Substitutions in a minibinder against a bacterial acetyltransferase

The target is a bacterial acetyltransferase.

Target sequence: MISSSRSGLSPIKLGNNVMVAQNVQIIGGNHAFNRTDLPMMFQGEGKQGPIVIENDVWLGASCIILTGVTIGEGAIIAAGSVVTKSVEPYSIVGGNPAKLIKKRENE

Starting binder sequence: SSRYFITVDLTFPDKDGNPVTVRITVERPDGAPVSSEELKPVIDRAVDLAREKGLDVDNVPKISIQSRTVVEPN

Predicted complex (target, then binder):
Amino acid sequence: MISSSRSGLSPIKLGNNVMVAQNVQIIGGNHAFNRTDLPMMFQGEGKQGPIVIENDVWLGASCIILTGVTIGEGAIIAAGSVVTKSVEPYSIVGGNPAKLIKKRENE
Amino acid sequence: SSRYFITVDLTFPDKDGNPVTVRITVERPDGAPVSSEELKPVIDRAVDLAREKGLDVDNVPKISIQSRTVVEPN
């Protein structure tokens, strides 16, 4: 597990049994855009948060995971997806922005 | 026969806020799906290297994970 915090917070937490397909990007940084009276390139860093990938997650090929999301245990991120919001456990999500496709069921 | 590799790029800001990327490439024993167990030590090595270079490793990094298969002709 990656740790970056002196007080126990980690910027990125990667659980066990996570499958990572080709060309996966995890984007930790952000840029400010809250002012419209100043060009964005001059506004500095935006809001950031830890990225948490729980156990038994499958990250599909060419997916992009944005700052501050938690991907719940057992979730599947379909190929090519852009995950902008946290994903509930055992959910299959896809698209840009990623949306719920279905919930996994044990058989 | 085939040879399999993973490359992990971590991008952290330096003291001036400029993005700097640390890259680690390792050869894999097979083409199985890449797992967090395989990635964690590679990521840890990349973080250690970033720290040695004086990068701001307390920032949330950009991570790029690439897997590659090289097919060798007979």

All structures and binding effects described here are computed predictions, not measurements.

Bearing N59R and S64H, the binder is predicted to bind more strongly than the starting design. Its loop residue Asn59 only grazed the target, whereas the longer, positively charged Arg59 forms a salt bridge with target Glu45. On the binder's third strand, Ser64 hydrogen-bonded to target Gln25; His64 rests against that residue and hydrogen-bonds to target Asn23, which binder Gln66 releases. Either substitution could be responsible, and both are carried forward.

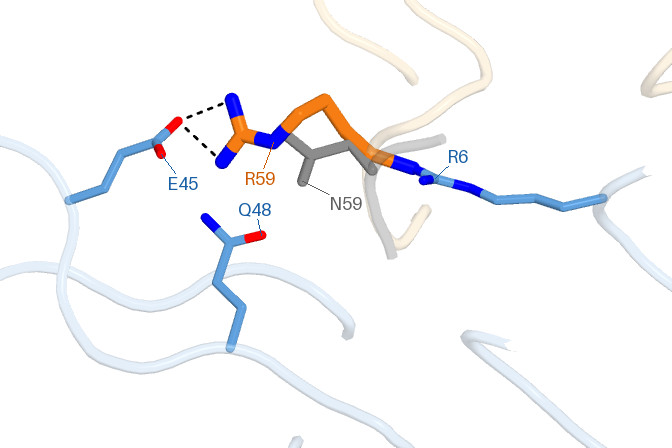
N59R near target Arg6, Glu45 and Gln48, with the old side chain in gray, the new one in orange and target residues in blue. Throughout, dashed lines are the polar contacts of just the one model drawn; only those that persist from model to model count as bonds in the text.

The mutant with L39Y and D56I is predicted to bind much less strongly than the best design so far. In the binder's first helix, Tyr39 lies against target Val20 as Leu39 did, while loop position 56 has no lasting contact either way. Binder Pro33 loses target Met19. The bulkier ring may fit poorly beside Val20, though the contacts explain little of so large a loss.

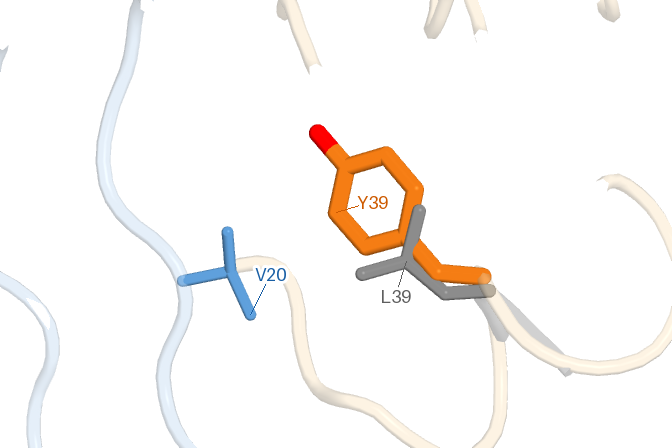
L39Y beside target Val20.

S36E, V60P, P61Q and S67T likely make a much looser binder than the best design so far. Binder Ser36, in the first helix, hydrogen-bonded to the backbone of target Gly15, Asn17 and Val18. Glu36 loses the Gly15 bond, perhaps because this backbone niche suits a small hydroxyl. In the binder's loop, Pro60 gives up packing on target Gly28 and Gln61 on target Ile12, while Thr67 stays peripheral. The whole binder also shifts.

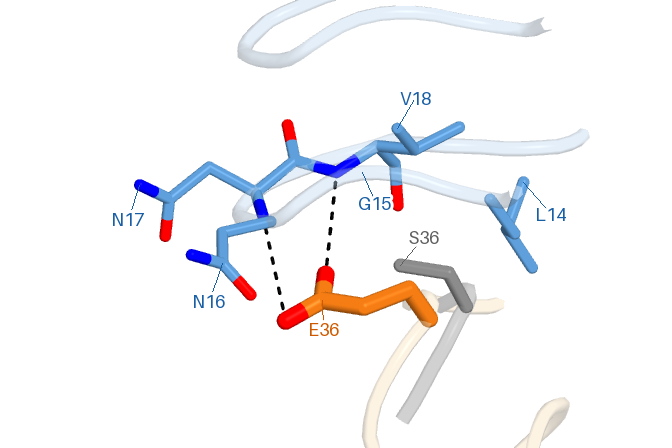
S36E beside the target stretch from Leu14 to Val18.

With L39M, I43F, D56Y and V60L, the binder is expected to bind less strongly than the best design so far. Along its first helix, Met39 trades target Val20 for Leu14, Phe43 trades target Ser4 for Ile2, and the unchanged Lys40 stops packing against Leu14. Binder Leu60 keeps the valine's contacts and adds target Gln48, while Tyr56 finds no steady partner. Disturbed helix packing may outweigh the added loop contact.

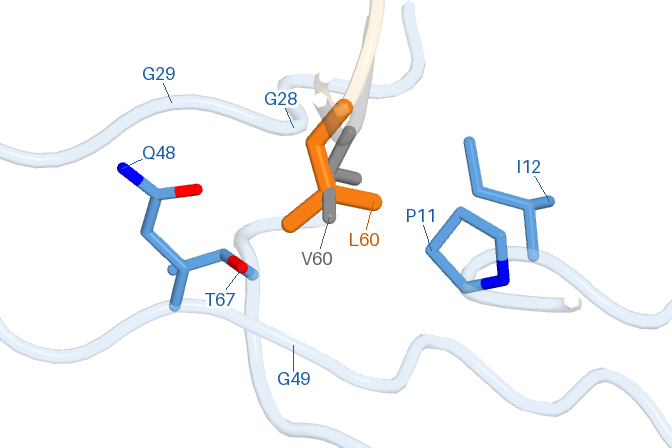
V60L among target residues including Pro11, Ile12, Gly28 and Gln48.

For the mutant carrying L39R and H64W, predicted binding is far weaker than for the best design so far. No reliable bound arrangement emerges, so only the old contacts offer clues. Binder Arg39 would bring a charge to the nonpolar target Val20, and Trp64 would put a much larger ring where histidine bonded to target Asn23.

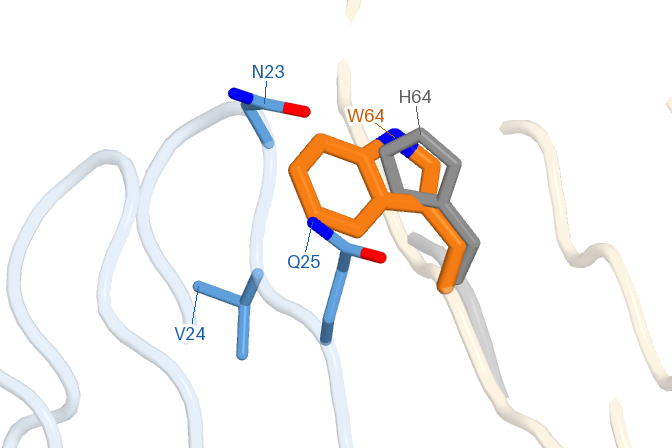
H64W, laid onto the earlier design's pose, near target Asn23, Val24 and Gln25.

Together, V34I, L39E, K40L and K62R likely loosen binding greatly relative to the best design so far. The binder cannot be placed with confidence. Its Glu39 would bring the opposite charge to target Val20, and Leu40 cannot make the lysine's side-chain hydrogen bonds to target Leu14, Gly15 and Asn16. The milder changes affect binder Val34, backbone-paired with Val20, and Lys62, which contacted target Gln25 and Ile27.

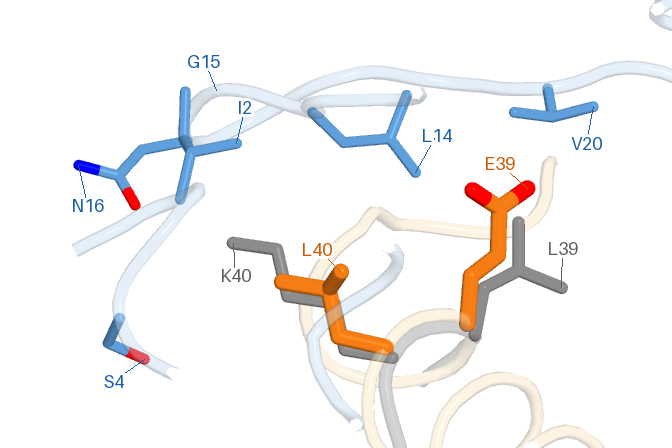
K40L and L39E near target Leu14, Gly15, Asn16 and Val20.

Bearing I43L and V57A, the binder is predicted to bind about as strongly as the best design so far. Its Ile43 rested on target Ser4, whereas Leu43 only brushes target Leu14, and loop position 57 makes no steady contact in either form. Binder Val34 gains packing against target Val20. Both positions seem to tolerate modest nonpolar changes, but neither substitution is kept.

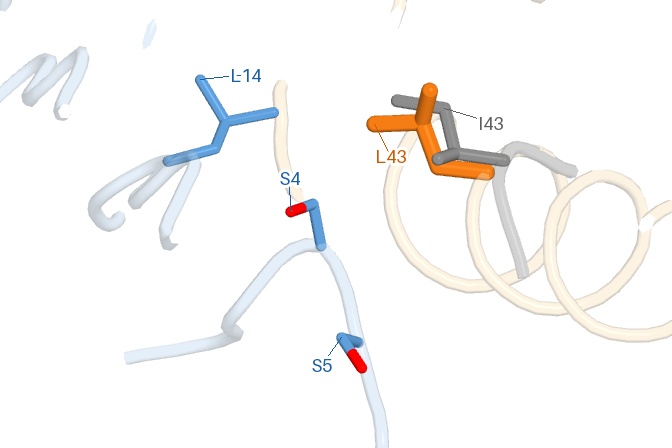
I43L near target Ser4, Ser5 and Leu14.

The mutant combining F12Y, R59W, V60E and I65Y is computed to bind far less strongly than the best design so far. No trustworthy complex results. Binder Trp59 cannot form the salt bridge to target Glu45, Glu60 would place a charge by target Pro11 and Ile12, and Tyr65 might crowd target Val20, where the third strand's isoleucine packed. Binder Phe12 had no steady contact to lose.

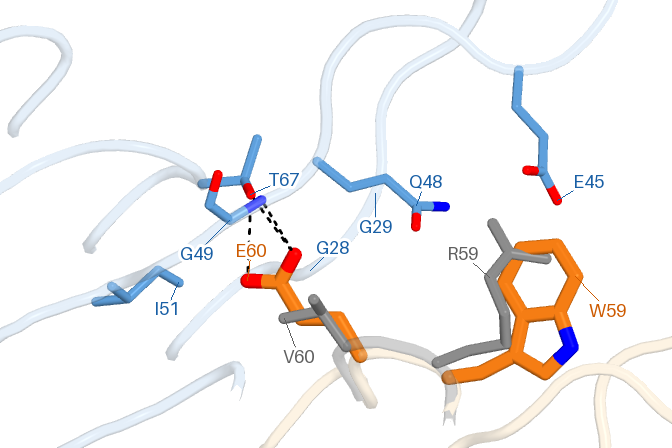
V60E and R59W near target Gly28, Glu45, Gln48 and Ile51.

I43S and I65S likely leave the binder much looser than the best design so far. Its position on the target becomes uncertain. Binder Ile65 packed against target Val20 while its backbone paired with target Asn23 and Val24; serine could keep the pairing but offers little hydrophobic surface. Ser43 likewise shortens the side chain that met target Ser4, and either change might also weaken the binder's own fold.

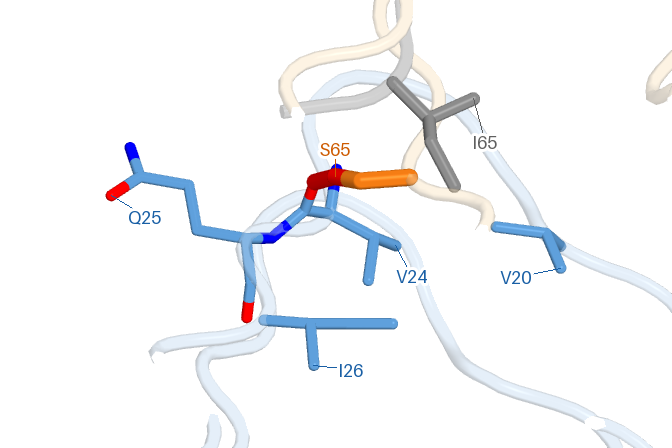
I65S near target Val20, Val24, Gln25 and Ile26.

With E37Q, K40F, I63L and Q66D, the binder is predicted to bind more strongly than the best design so far. In its first helix, Gln37 keeps the bond to the backbone of target Asn17, adds one to that side chain and packs against target Asn16; unlike glutamate, an amide can donate as well as accept hydrogen bonds. Binder Phe40 gives up the lysine's hydrogen bonds and its contact with target Ile2, but keeps target Leu14, a natural partner for a nonpolar ring.

On the binder's third strand, Leu63 retains packing and backbone pairing with target Ile26 but loses Ile12. Asp66 packs against target Asn23 and bonds to its backbone, where Gln66 had come to make only a glancing contact. No single substitution can be credited, and all four are carried forward.

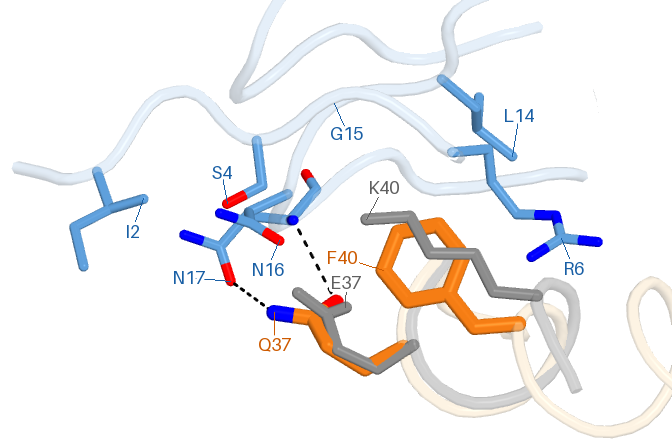
K40F and E37Q near target Leu14, Gly15, Asn16 and Asn17.

For the mutant with V34P, F40L, D44S and D66E, expected binding is much weaker than for the best design so far. Binder Glu66 loses the bond to the backbone of target Asn23, perhaps because it is too long. Binder Leu40 keeps target Leu14 and adds Met1 and Ser3, Pro34 stays backbone-bonded to target Val20, and Ser44 loses a marginal contact with target Arg6. Nearby, binder Pro33, Ser36 and Gln37 all shed packing, suggesting a less snug fit.

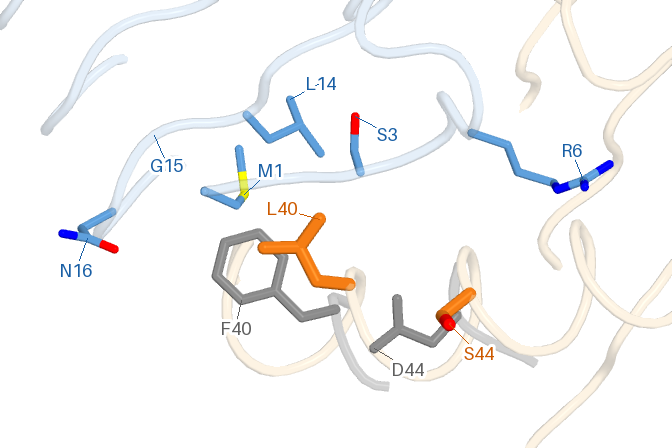
F40L and D44S near target Met1, Ser3, Arg6 and Leu14.

D58F, V60H, I65Q and D66T likely produce a far looser binder than the best design so far. The prediction settles on no dependable placement. Binder His60 and Gln65 would bring polar groups to target Pro11 and Val20, respectively, and Thr66 may not reproduce the aspartate's bond to target Asn23. Binder Phe58 replaces a loop residue that scarcely reached Pro11.

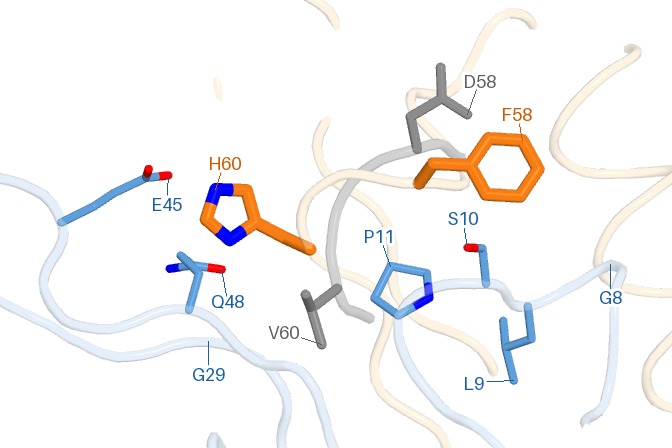
V60H and D58F, laid onto the earlier design's pose, near target Leu9, Pro11, Glu45 and Gln48.

Bearing Q37E, R59D, V60P and D66N, the binder is predicted to bind much less strongly than the best design so far. Its Asp59 loses the salt bridge to target Glu45, and Glu37 loses the side-chain bond to target Asn17. Binder Pro60 leaves target Pro11 for Gly29 and Gln48, while Asn66 preserves the contacts with target Asn23. The lost polar interactions are plausible causes.

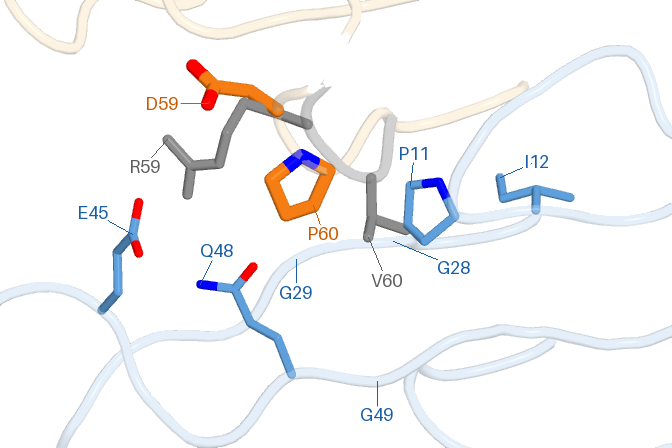
V60P and R59D near target Pro11, Gly28, Gly29, Glu45 and Gln48.

The mutant with L10I, R59D, H64R and S67T is modelled as binding far less strongly than the best design so far. Binder Asp59 now sits close to target Glu45, replacing attraction with probable repulsion. Binder Arg64 still bonds to target Asn23 but no longer packs against it. Ile10, on the binder's first strand, meets target Leu9 as leucine did, and Thr67 remains marginal, so the charge reversal is the clearest suspect.

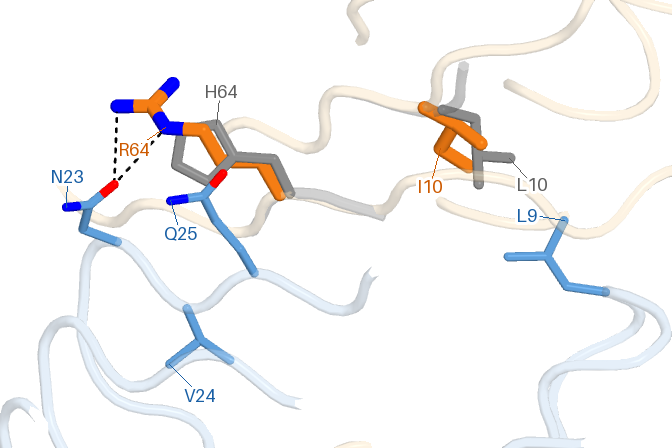
H64R and L10I near target Leu9, Asn23, Val24 and Gln25.

L10N, F40W, I43F and P61L likely make the binder neither appreciably tighter nor looser than the best design so far. Its Trp40 spreads over target Met1, Ser3, Ser4, Gly15 and Asn16 and hydrogen-bonds to the backbone of target Leu14, while Phe43 packs against Ser4 and Leu14. However, binder Asn10 leaves target Leu9, Leu61 loses the proline's packing on Leu9 and Ile12, and Val60 loses target Pro11 and Gly28. Gains at the helix may offset losses at the loop. The substitutions are not kept.

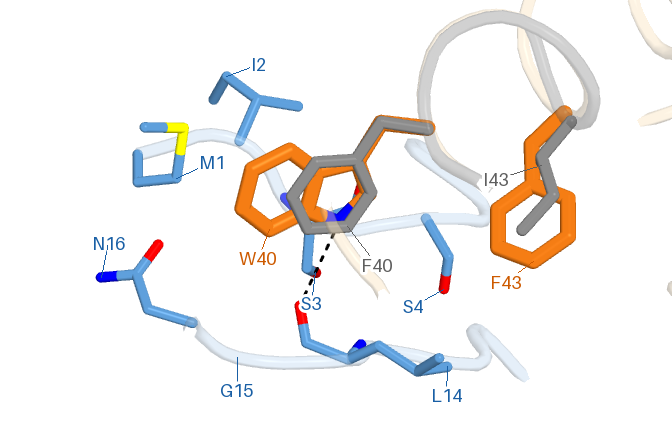
F40W and I43F near target Met1, Ser3, Ser4, Leu14, Gly15 and Asn16.

With F40V, L63F, I65L and D66E, the binder is expected to bind much less strongly than the best design so far. Its small Val40 no longer reaches target Leu14, and Glu66 again loses the backbone bond to target Asn23. Binder Phe63 and Leu65 keep their strand pairing and their packing on target Ile26 and Val20, respectively. The contacts point to positions 40 and 66, without excluding a poorer fit at the other two.

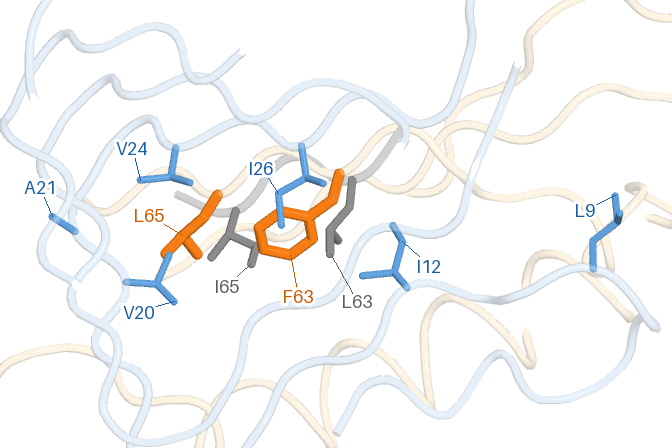
I65L and L63F near target Ile12, Val20, Val24 and Ile26.

For the mutant carrying L10F, Q37E, D44Q and R59I, predicted binding falls far below that of the best design so far. Binder Ile59 cannot pair with target Glu45, and Glu37 again lacks the side-chain bond to target Asn17. Binder Phe10 keeps target Leu9, and Gln44 has no steady partner. The loop's Val60 and Pro61 also lose packing, so the salt bridge may help hold that segment in place.

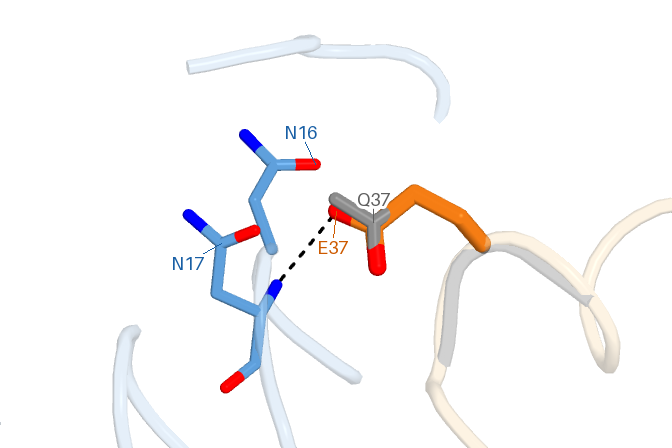
Q37E beside target Asn16 and Asn17.

F12A, V34I, S36P and L63A likely yield a much looser binder than the best design so far. No convincing bound structure is obtained. Binder Pro36 lacks both the hydroxyl and the backbone NH with which serine could bond to the target loop around Val18, and Ala63 removes most of the side chain that met target Ile26. Binder Ile34 adds bulk near target Val20, while Ala12 replaces a residue that hardly met the target but may support the fold.

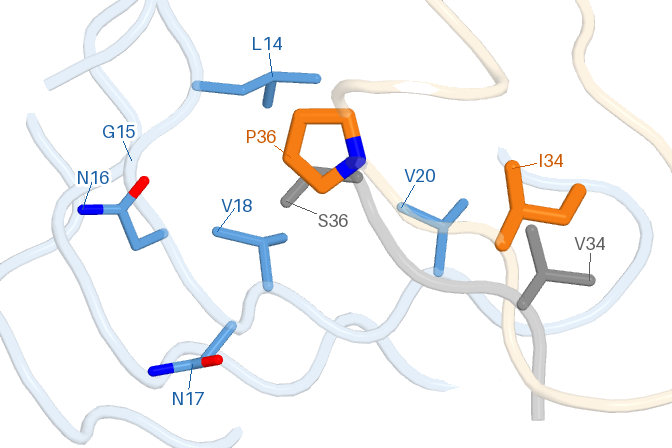
S36P and V34I near the target stretch from Leu14 to Val18 and Val20.

The best design overall carries E37Q, K40F, N59R, I63L, S64H and Q66D. It is predicted to bind far more strongly than the starting design, with a confidently modelled interface.

Final binder sequence: SSRYFITVDLTFPDKDGNPVTVRITVERPDGAPVSSQELFPVIDRAVDLAREKGLDVDRVPKLHIDSRTVVEPN

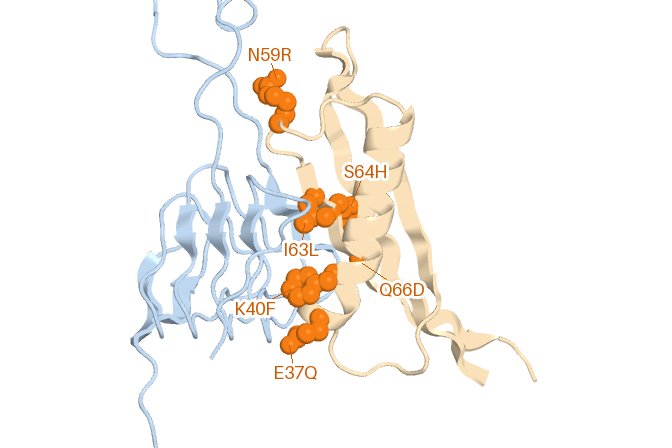
The final complex, with the target in pale blue, the binder in pale orange and side chains that differ from the start as orange spheres.

Since substitutions always came in groups, the preferences at single positions are inferences. The predictions favor a binder strand that pairs with the target backbone at Asn23, Val24 and Ile26. On it, they favor a medium aliphatic residue at 63 against target Ile26, isoleucine at 65 against target Val20, and histidine at 64 and a short aspartate at 66 to bond with target Asn23. In the preceding binder loop, they favor arginine at 59 opposite target Glu45, with Val60 and Pro61 covering target Pro11, Ile12 and Gly28.

In the binder's first helix, the predictions favor a small serine at 36 to bond with the target backbone from Gly15 to Val18, glutamine at 37 for target Asn17, leucine at 39 against target Val20, and an aromatic ring at 40 beside target Leu14. Binder positions 43 and 57 appear more forgiving. The predictions argue against losing the positive charge at 59, putting charged or polar side chains at 39, 60 or 65, replacing Ser36, shrinking Phe40 to an aliphatic residue, or lengthening Asp66. Extra contacts alone do not promise better predicted binding, particularly when established ones are lost.